Designing a helical minibinder for NATD1

The site on Protein NATD1, from Braconidae, poses a mixed chemical problem. Phenylalanines and isoleucines lie alongside arginines, lysine and loop backbone, so a binder has to cover greasy surface without leaving buried polar groups unpaired. The starting binder has 67 residues and meets the site with two helices.

Target sequence: MNTSTLFISHFSRIIIQTRCLFGVHHNPKRQIFYIKLNNNERATLLYKKNDNILDIKSVYVPEEYENRGIARLLAEAAFTYAIKENFNLILTCKYTQRVYEKIKSPELEDRVIGPLNLLKPL

Starting binder: SEKEILEEIFRLMMIQEKLADRAASLMREIKSSDDSKKNAKKMKELMKTVSIIVKLGKRMQELHAML

Computed backbone of the complex, before any changes:
Amino acid sequence: MNTSTLFISHFSRIIIQTRCLFGVHHNPKRQIFYIKLNNNERATLLYKKNDNILDIKSVYVPEEYENRGIARLLAEAAFTYAIKENFNLILTCKYTQRVYEKIKSPELEDRVIGPLNLLKPL
Amino acid sequence: SEKEILEEIFRLMMIQEKLADRAASLMREIKSSDDSKKNAKKMKELMKTVSIIVKLGKRMQELHAML
Repeated sequence: MNTSTLFISHFSRIIIQTRCLFGVHHNPKRQIFYIKLNNNERATLLYKKNDNILDIKSVYVPEEYENRGIARLLAEAAFTYAIKENFNLILTCKYTQRVYEKIKSPELEDRVIGPLNLLKPL
Repeated sequence: SEKEILEEIFRLMMIQEKLADRAASLMREIKSSDDSKKNAKKMKELMKTVSIIVKLGKRMQELHAML
């Protein structure tokens, strides 16, 4: 790995660690990532893991908390999980497809295997 | 108030998200180019951007602790 790649990798880790400080929780038994909002409300990301494939199914954010960056943090947490555990990704959830297109790092491109519209043509 | 604290956290979160997007764009530009002079300038901007991201994260965590 060359000097620029090491430099970029270092800052990528700092950004991810910092953004996860807000309290994204992971329950692997129920296959969810979630953030507690207030009283009885939370935002959730649901996934299904089969073998080495993590399929991100959906993201739910209560209406009053929309457009505040919450769904984005959940998507980032799931992407980080797949990278850390070396899983391949299927992005069934359309919101997470949009997040992927915006951040589209080499680490994610190497791991995303579907849906087909996210794959580069040959 | 708690409502005011939460609204400030959300405001900072949106700013941090935009800065994270900028940082990702800078990283892609640096990796795709061999122009060492332009890359050095972009690396300086990346460092400043990440510094702000970190400061916002710490501020949001401090605000969250007040709830």

All structures here, and all verdicts on binding, are computed rather than measured. Each mutant is made from and compared with the baseline, the best design so far.

Does F10→Y + R28→M + I53→K weaken the interaction with the target?

Result: Yes, it is predicted to weaken greatly. In the baseline, binder F10 rests against target Y65, R68 and I70, binder R28 hydrogen-bonds to the backbone of target K102 and I103, and binder I53 touches target I15 and T18. The mutant cannot be placed reliably, and no single change can be blamed.

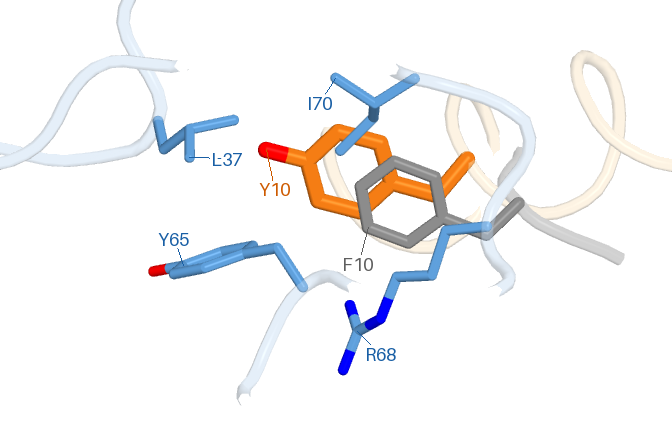
F10→Y beside target Y65, R68 and I70, with the old side chain gray, the new one orange and target residues blue. These views use one predicted model apiece and draw its polar contacts as dashes; the description keeps to bonds found in a majority of the models.

Might the M27→L mutant be expected to bind more poorly?

Result: Yes, much poorer binding is expected. Binder M27, on the first helix, lies against target I8 and S12, and leucine yields no trustworthy arrangement. Its branched side chain may fit badly where flexible methionine can adapt.

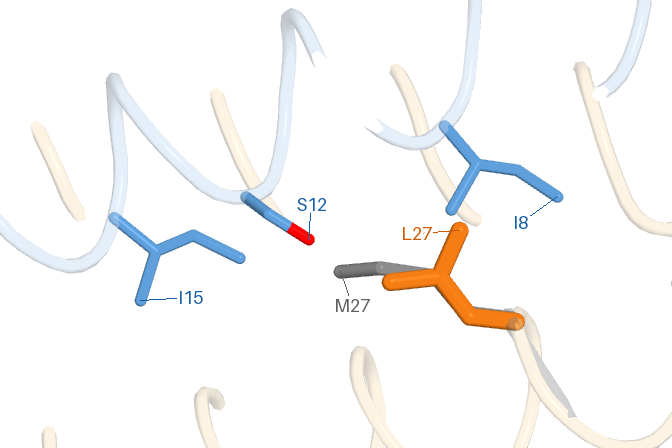
M27→L, overlaid on the earlier design's pose, near target I8, S12 and I15.

Before I order Q16→E + E17→Q + M27→F, does it hurt binding?

Result: Yes, predicted binding suffers badly. The changes alter binder Q16, which hydrogen-bonds to target R19, remove the charge that pairs binder E17 with target R72, and put a ring near target I8. With no dependable model of the mutant, their effects cannot be separated.

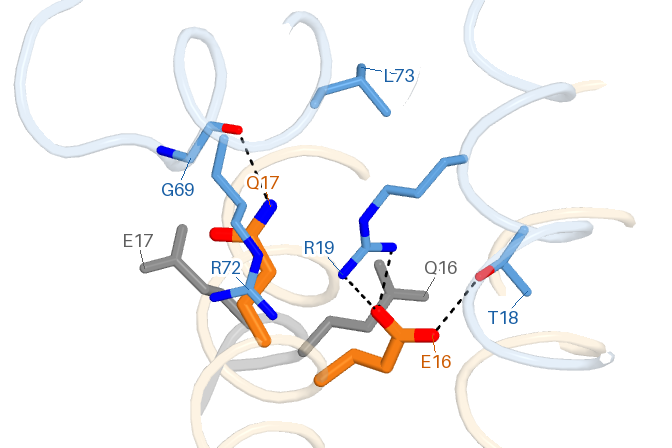
Q16→E and E17→Q near target T18, R19 and R72.

Does F10→W + Q16→N + M43→F improve binding?

Result: No, predicted binding is far worse. Larger rings replace binder F10, beside target Y65, R68 and I70, and binder M43, beside target S4 and F7, while asparagine shortens the reach toward target R19. Crowding or a missed hydrogen bond is plausible, but the new contacts are uncertain.

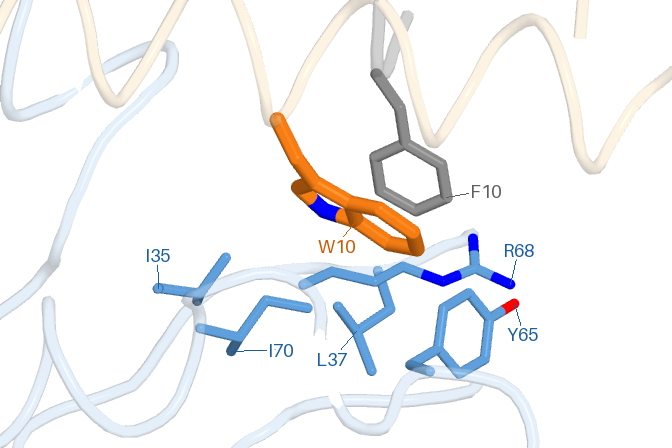
F10→W among target L37, Y65, R68 and I70.

May I ask whether D21→N + M47→K + A65→N binds less or more avidly than the baseline?

Result: Less avidly, by prediction. Binder position 21 trades salt bridges with target R72 and K102 for a hydrogen bond to R72. On the second helix, binder K47 keeps methionine's contact with target F11 but loses F7, and position 65 makes no steady contact either way. Lost charge pairing and thinner aromatic coverage may both contribute.

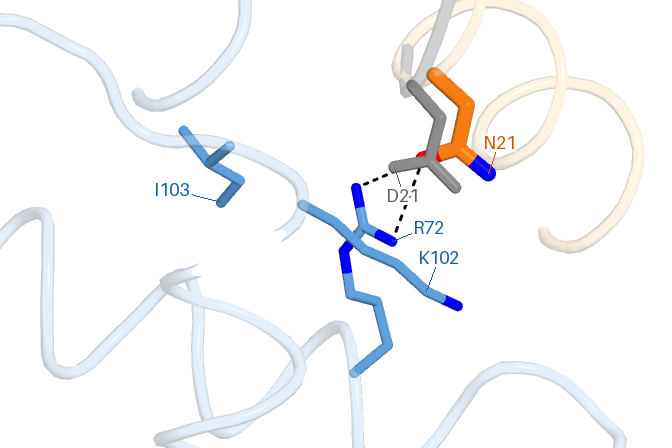
D21→N with target R72, K102 and I103.

Does M13→W weaken the interaction?

Result: Yes, the computed interaction is much weaker. Binder M13 touches target F22, G69 and L73, and tryptophan exchanges F22 for R72. Binder F10 also loses target Y65 and R68, suggesting that the bulky ring disturbs the neighboring fit.

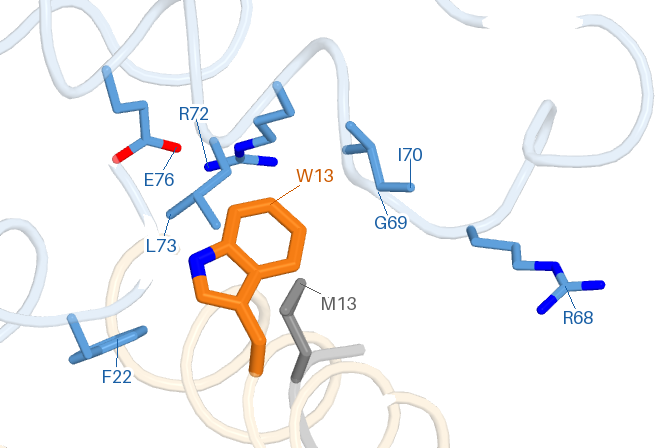
M13→W among target F22, G69, R72 and L73.

Might E17→S + A20→I + I30→L be expected to bind more poorly?

Result: No, it is expected to bind better, and it becomes the baseline. Binder position 17 gives up a salt bridge with target R72 for a hydrogen bond to target R19. Binder I20 reaches target I15 as well as R19, whereas binder L30 only grazes target I8, which isoleucine lay against.

Elsewhere, binder M13 gains target C20, L21 and a backbone hydrogen bond to R19, while binder E7 and F10 let go of target R68. The helix seems to settle toward the target's R19 loop, though no change can claim the credit alone.

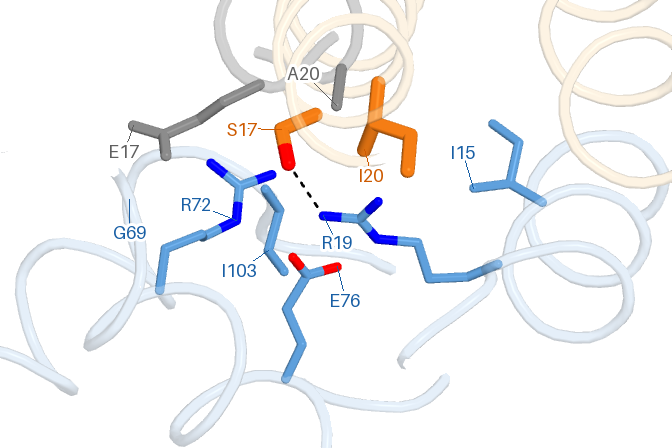
E17→S and A20→I with target I15, R19 and R72.

Before Q16→K goes on the order sheet, does it hurt binding?

Result: Yes, modelled binding suffers severely. Binder Q16 now lies against target R19, hydrogen-bonding to it and to the backbone of target T18 and C20. Lysine gives no credible complex, perhaps because it cannot accept hydrogen bonds and brings positive charge next to arginine.

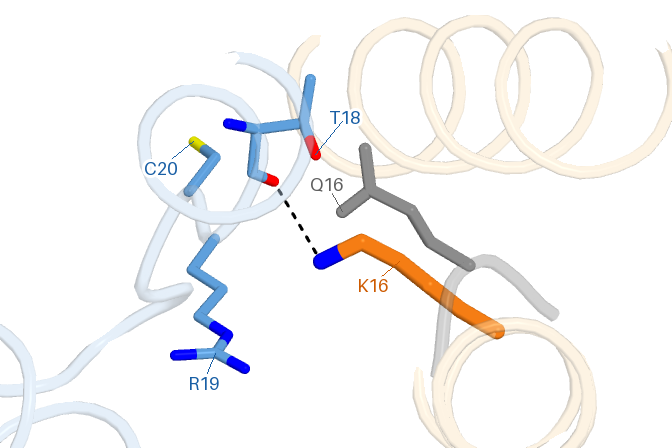
Q16→K beside target T18, R19 and C20.

Does F10→Y improve binding?

Result: Yes, predicted binding improves, and the change is carried forward. Binder F10 touches target I70, whereas tyrosine hydrogen-bonds to the backbone of target R68, so the added hydroxyl probably accounts for the gain. The first mutant also carried this change, and its loss may reflect the accompanying changes or the different baseline.

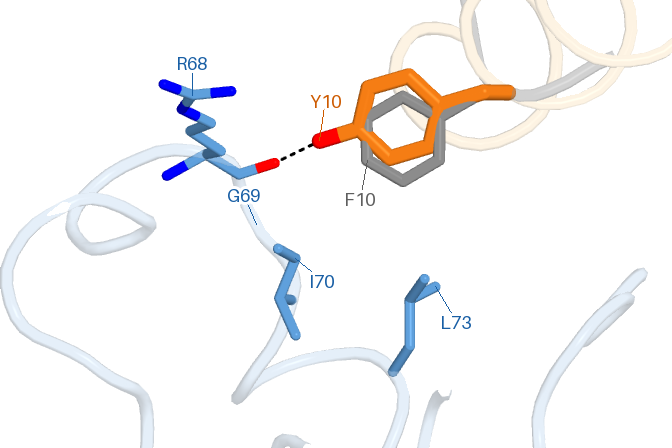
F10→Y beside target R68, G69 and I70.

Could you tell me whether R28→I + M43→L + L46→V binds less or more avidly than the baseline?

Result: Far less avidly, as computed. Isoleucine cannot reproduce the hydrogen bond from binder R28 to the backbone of target K102. Shorter side chains at binder 43 and 46 may also fall short of target S4, F7 and F11, but no reliable structure confirms this.

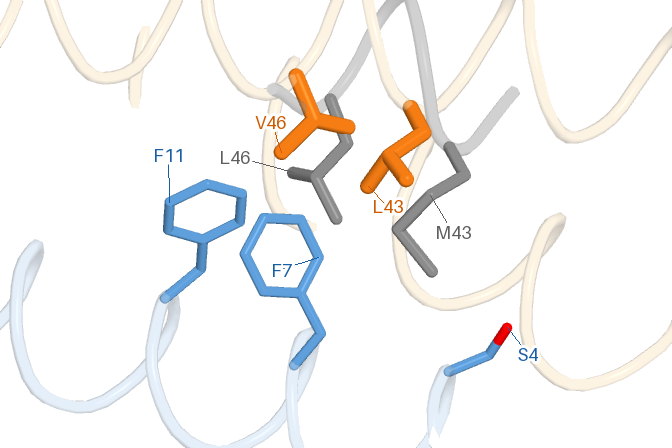
M43→L and L46→V with target S4, F7 and F11.

Does S17→A + L30→P + H64→F weaken the interaction?

Result: Yes, a large weakening is predicted. Alanine removes the hydroxyl that serves target R19, proline tends to break a helix, and phenylalanine replaces the histidine lying against target F22. The mutant's placement is too uncertain to say which matters.

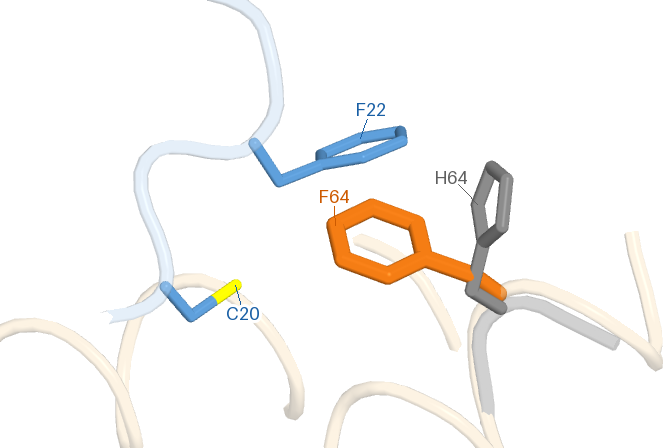
H64→F, overlaid on the earlier design's pose, near target C20 and F22.

Might L6→F + S17→N + R28→Q be expected to bind more poorly?

Result: Yes, far poorer binding is expected. Binder position 6 loses target F22, and binder position 28 loses the backbone of target K102. Binder N17 still bonds to target R19 and adds contact with R72, but the backbone hydrogen bonds involving binder Y10 and M13 disappear. The helix may be slipping back toward its starting arrangement.

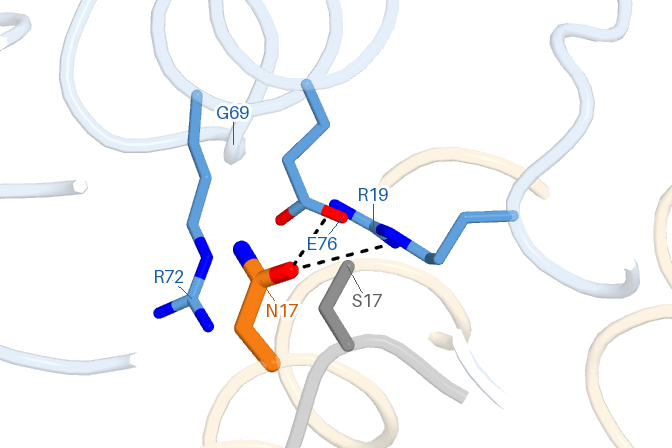
S17→N with target R19, G69 and R72.

Before I order A24→E + M43→N + H64→W, does it hurt binding?

Result: Yes, computed binding drops sharply. Polar groups replace binder A24, against target I103, and binder M43, against target S4 and F7, while a larger ring faces target F22. Burying those polar groups could be costly, although no convincing complex emerges to show it.

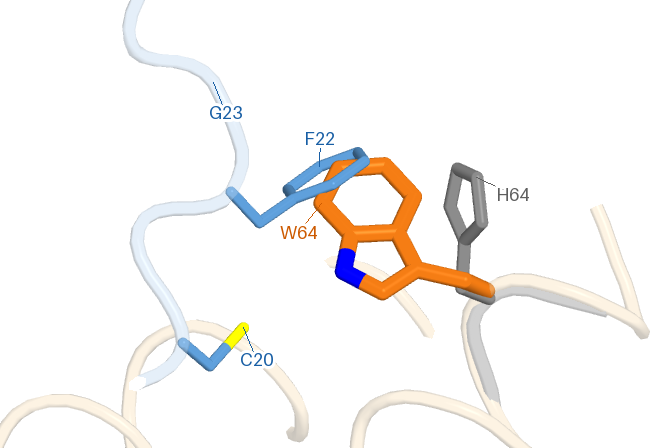
H64→W, overlaid on the earlier design's pose, near target C20, F22 and G23.

Does L30→F improve binding?

Result: No, it is predicted to be roughly neutral, so the baseline keeps leucine. Binder L30 hardly reaches target I8, whereas phenylalanine rests against target S4 and I8. Added contact at this end of the helix brings no clear benefit.

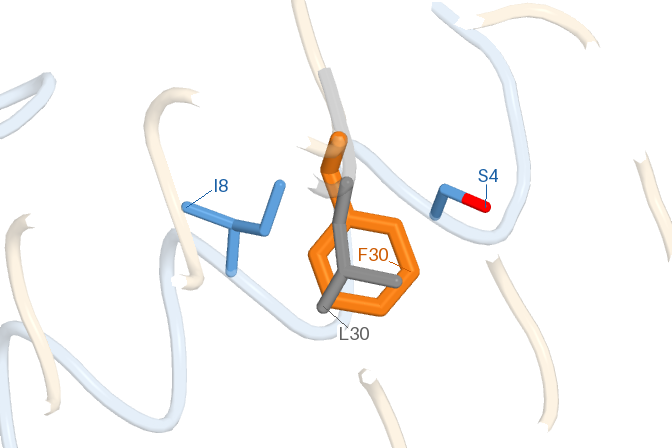
L30→F beside target S4 and I8.

May I ask whether I20→S + D21→N + M47→K binds less or more avidly than the baseline?

Result: Much less avidly, by prediction. Serine shrinks the side chain covering target I15 and R19, asparagine removes the charge paired with target R72, and lysine puts a charge near target F11. The new contacts cannot be read with confidence. The last two changes also appear together in an earlier losing mutant, but neither is tested alone.

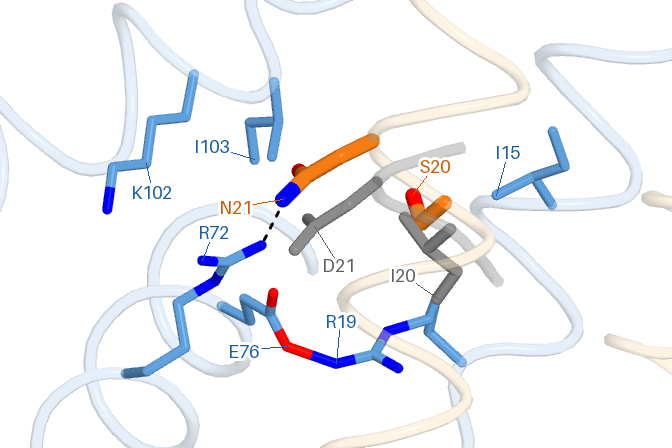
I20→S and D21→N with target I15, R19, R72 and K102.

Does Q16→L weaken the interaction?

Result: Yes, the modelled interaction is far weaker, with no well-defined complex. Leucine is similar in size to glutamine, but its side chain cannot hydrogen-bond to target T18, R19 or C20. Since lysine also fares badly, the site appears to need an amide that both donates and accepts.

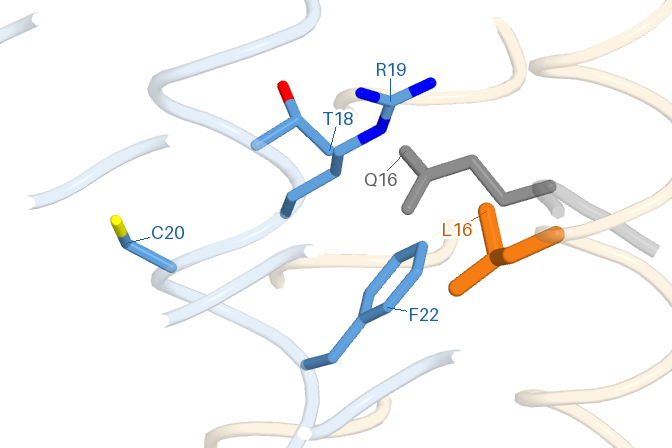
Q16→L beside target T18, R19 and C20.

Might A24→E be expected to bind more poorly?

Result: Yes, much poorer binding is expected, and the mutant finds no reliable position. Binder A24 sits against target I103, where a larger, charged side chain probably lacks room or water. This change alone could account for the loss in the earlier mutant that contains it.

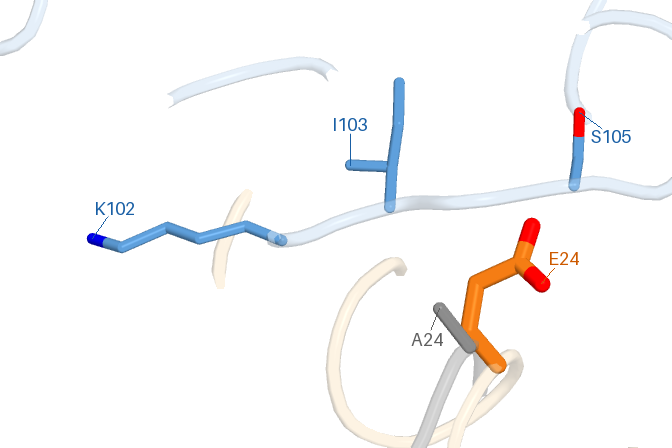
A24→E near target K102, I103 and S105.

Before I put M27→S on the order sheet, does it hurt binding?

Result: Yes, predicted binding suffers greatly. Binder M27 spans target I8 and F11, but serine reaches only I8, and binder K31 loses its salt bridge with target E109. Taken with the leucine result, this suggests a need for a long, flexible, nonpolar side chain.

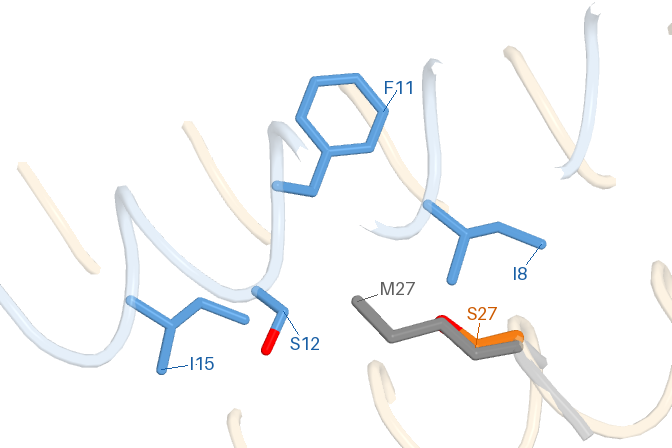
M27→S with target I8, F11, S12 and I15.

Which design is best overall?

It carries F10→Y + E17→S + A20→I + I30→L and is predicted to bind far better than the starting binder, with a confidently modelled interface.

Final binder: SEKEILEEIYRLMMIQSKLIDRAASLMRELKSSDDSKKNAKKMKELMKTVSIIVKLGKRMQELHAML

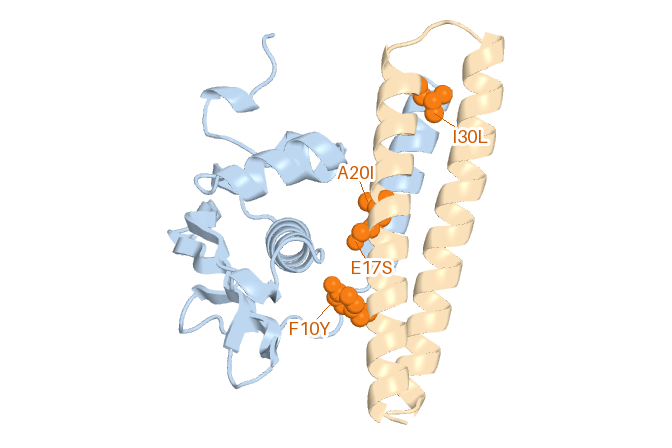
The whole final complex, with the target pale blue, the binder pale orange and the side chains that differ from the start as orange spheres.

What does this target want from a binder?

On the first helix, the predictions favor well-placed hydrogen bonds, often to backbone: binder Y10 to target R68, binder Q16 to target T18, R19 and C20, and binder S17 to target R19. They also favor binder M13 along target C20 to F22, binder I20 over target I15, a small binder A24 against target I103, and binder M27 across target I8 and F11. Support for binder S17 and I20 comes only from combined changes, as does the case for keeping binder D21 paired with target R72 and binder R28 bonded to the backbone of target K102.

On the second helix, the favored design keeps nonpolar M43, L46, M47, V50 and I53 over the target's F7, F11, I14 and I15, with binder H64 against target F22, though none is tested alone. The predictions argue against a bulky ring at binder position 13, losing glutamine at 16, glutamate at 24 and shorter side chains at 27, while position 30 accepts leucine and phenylalanine about equally.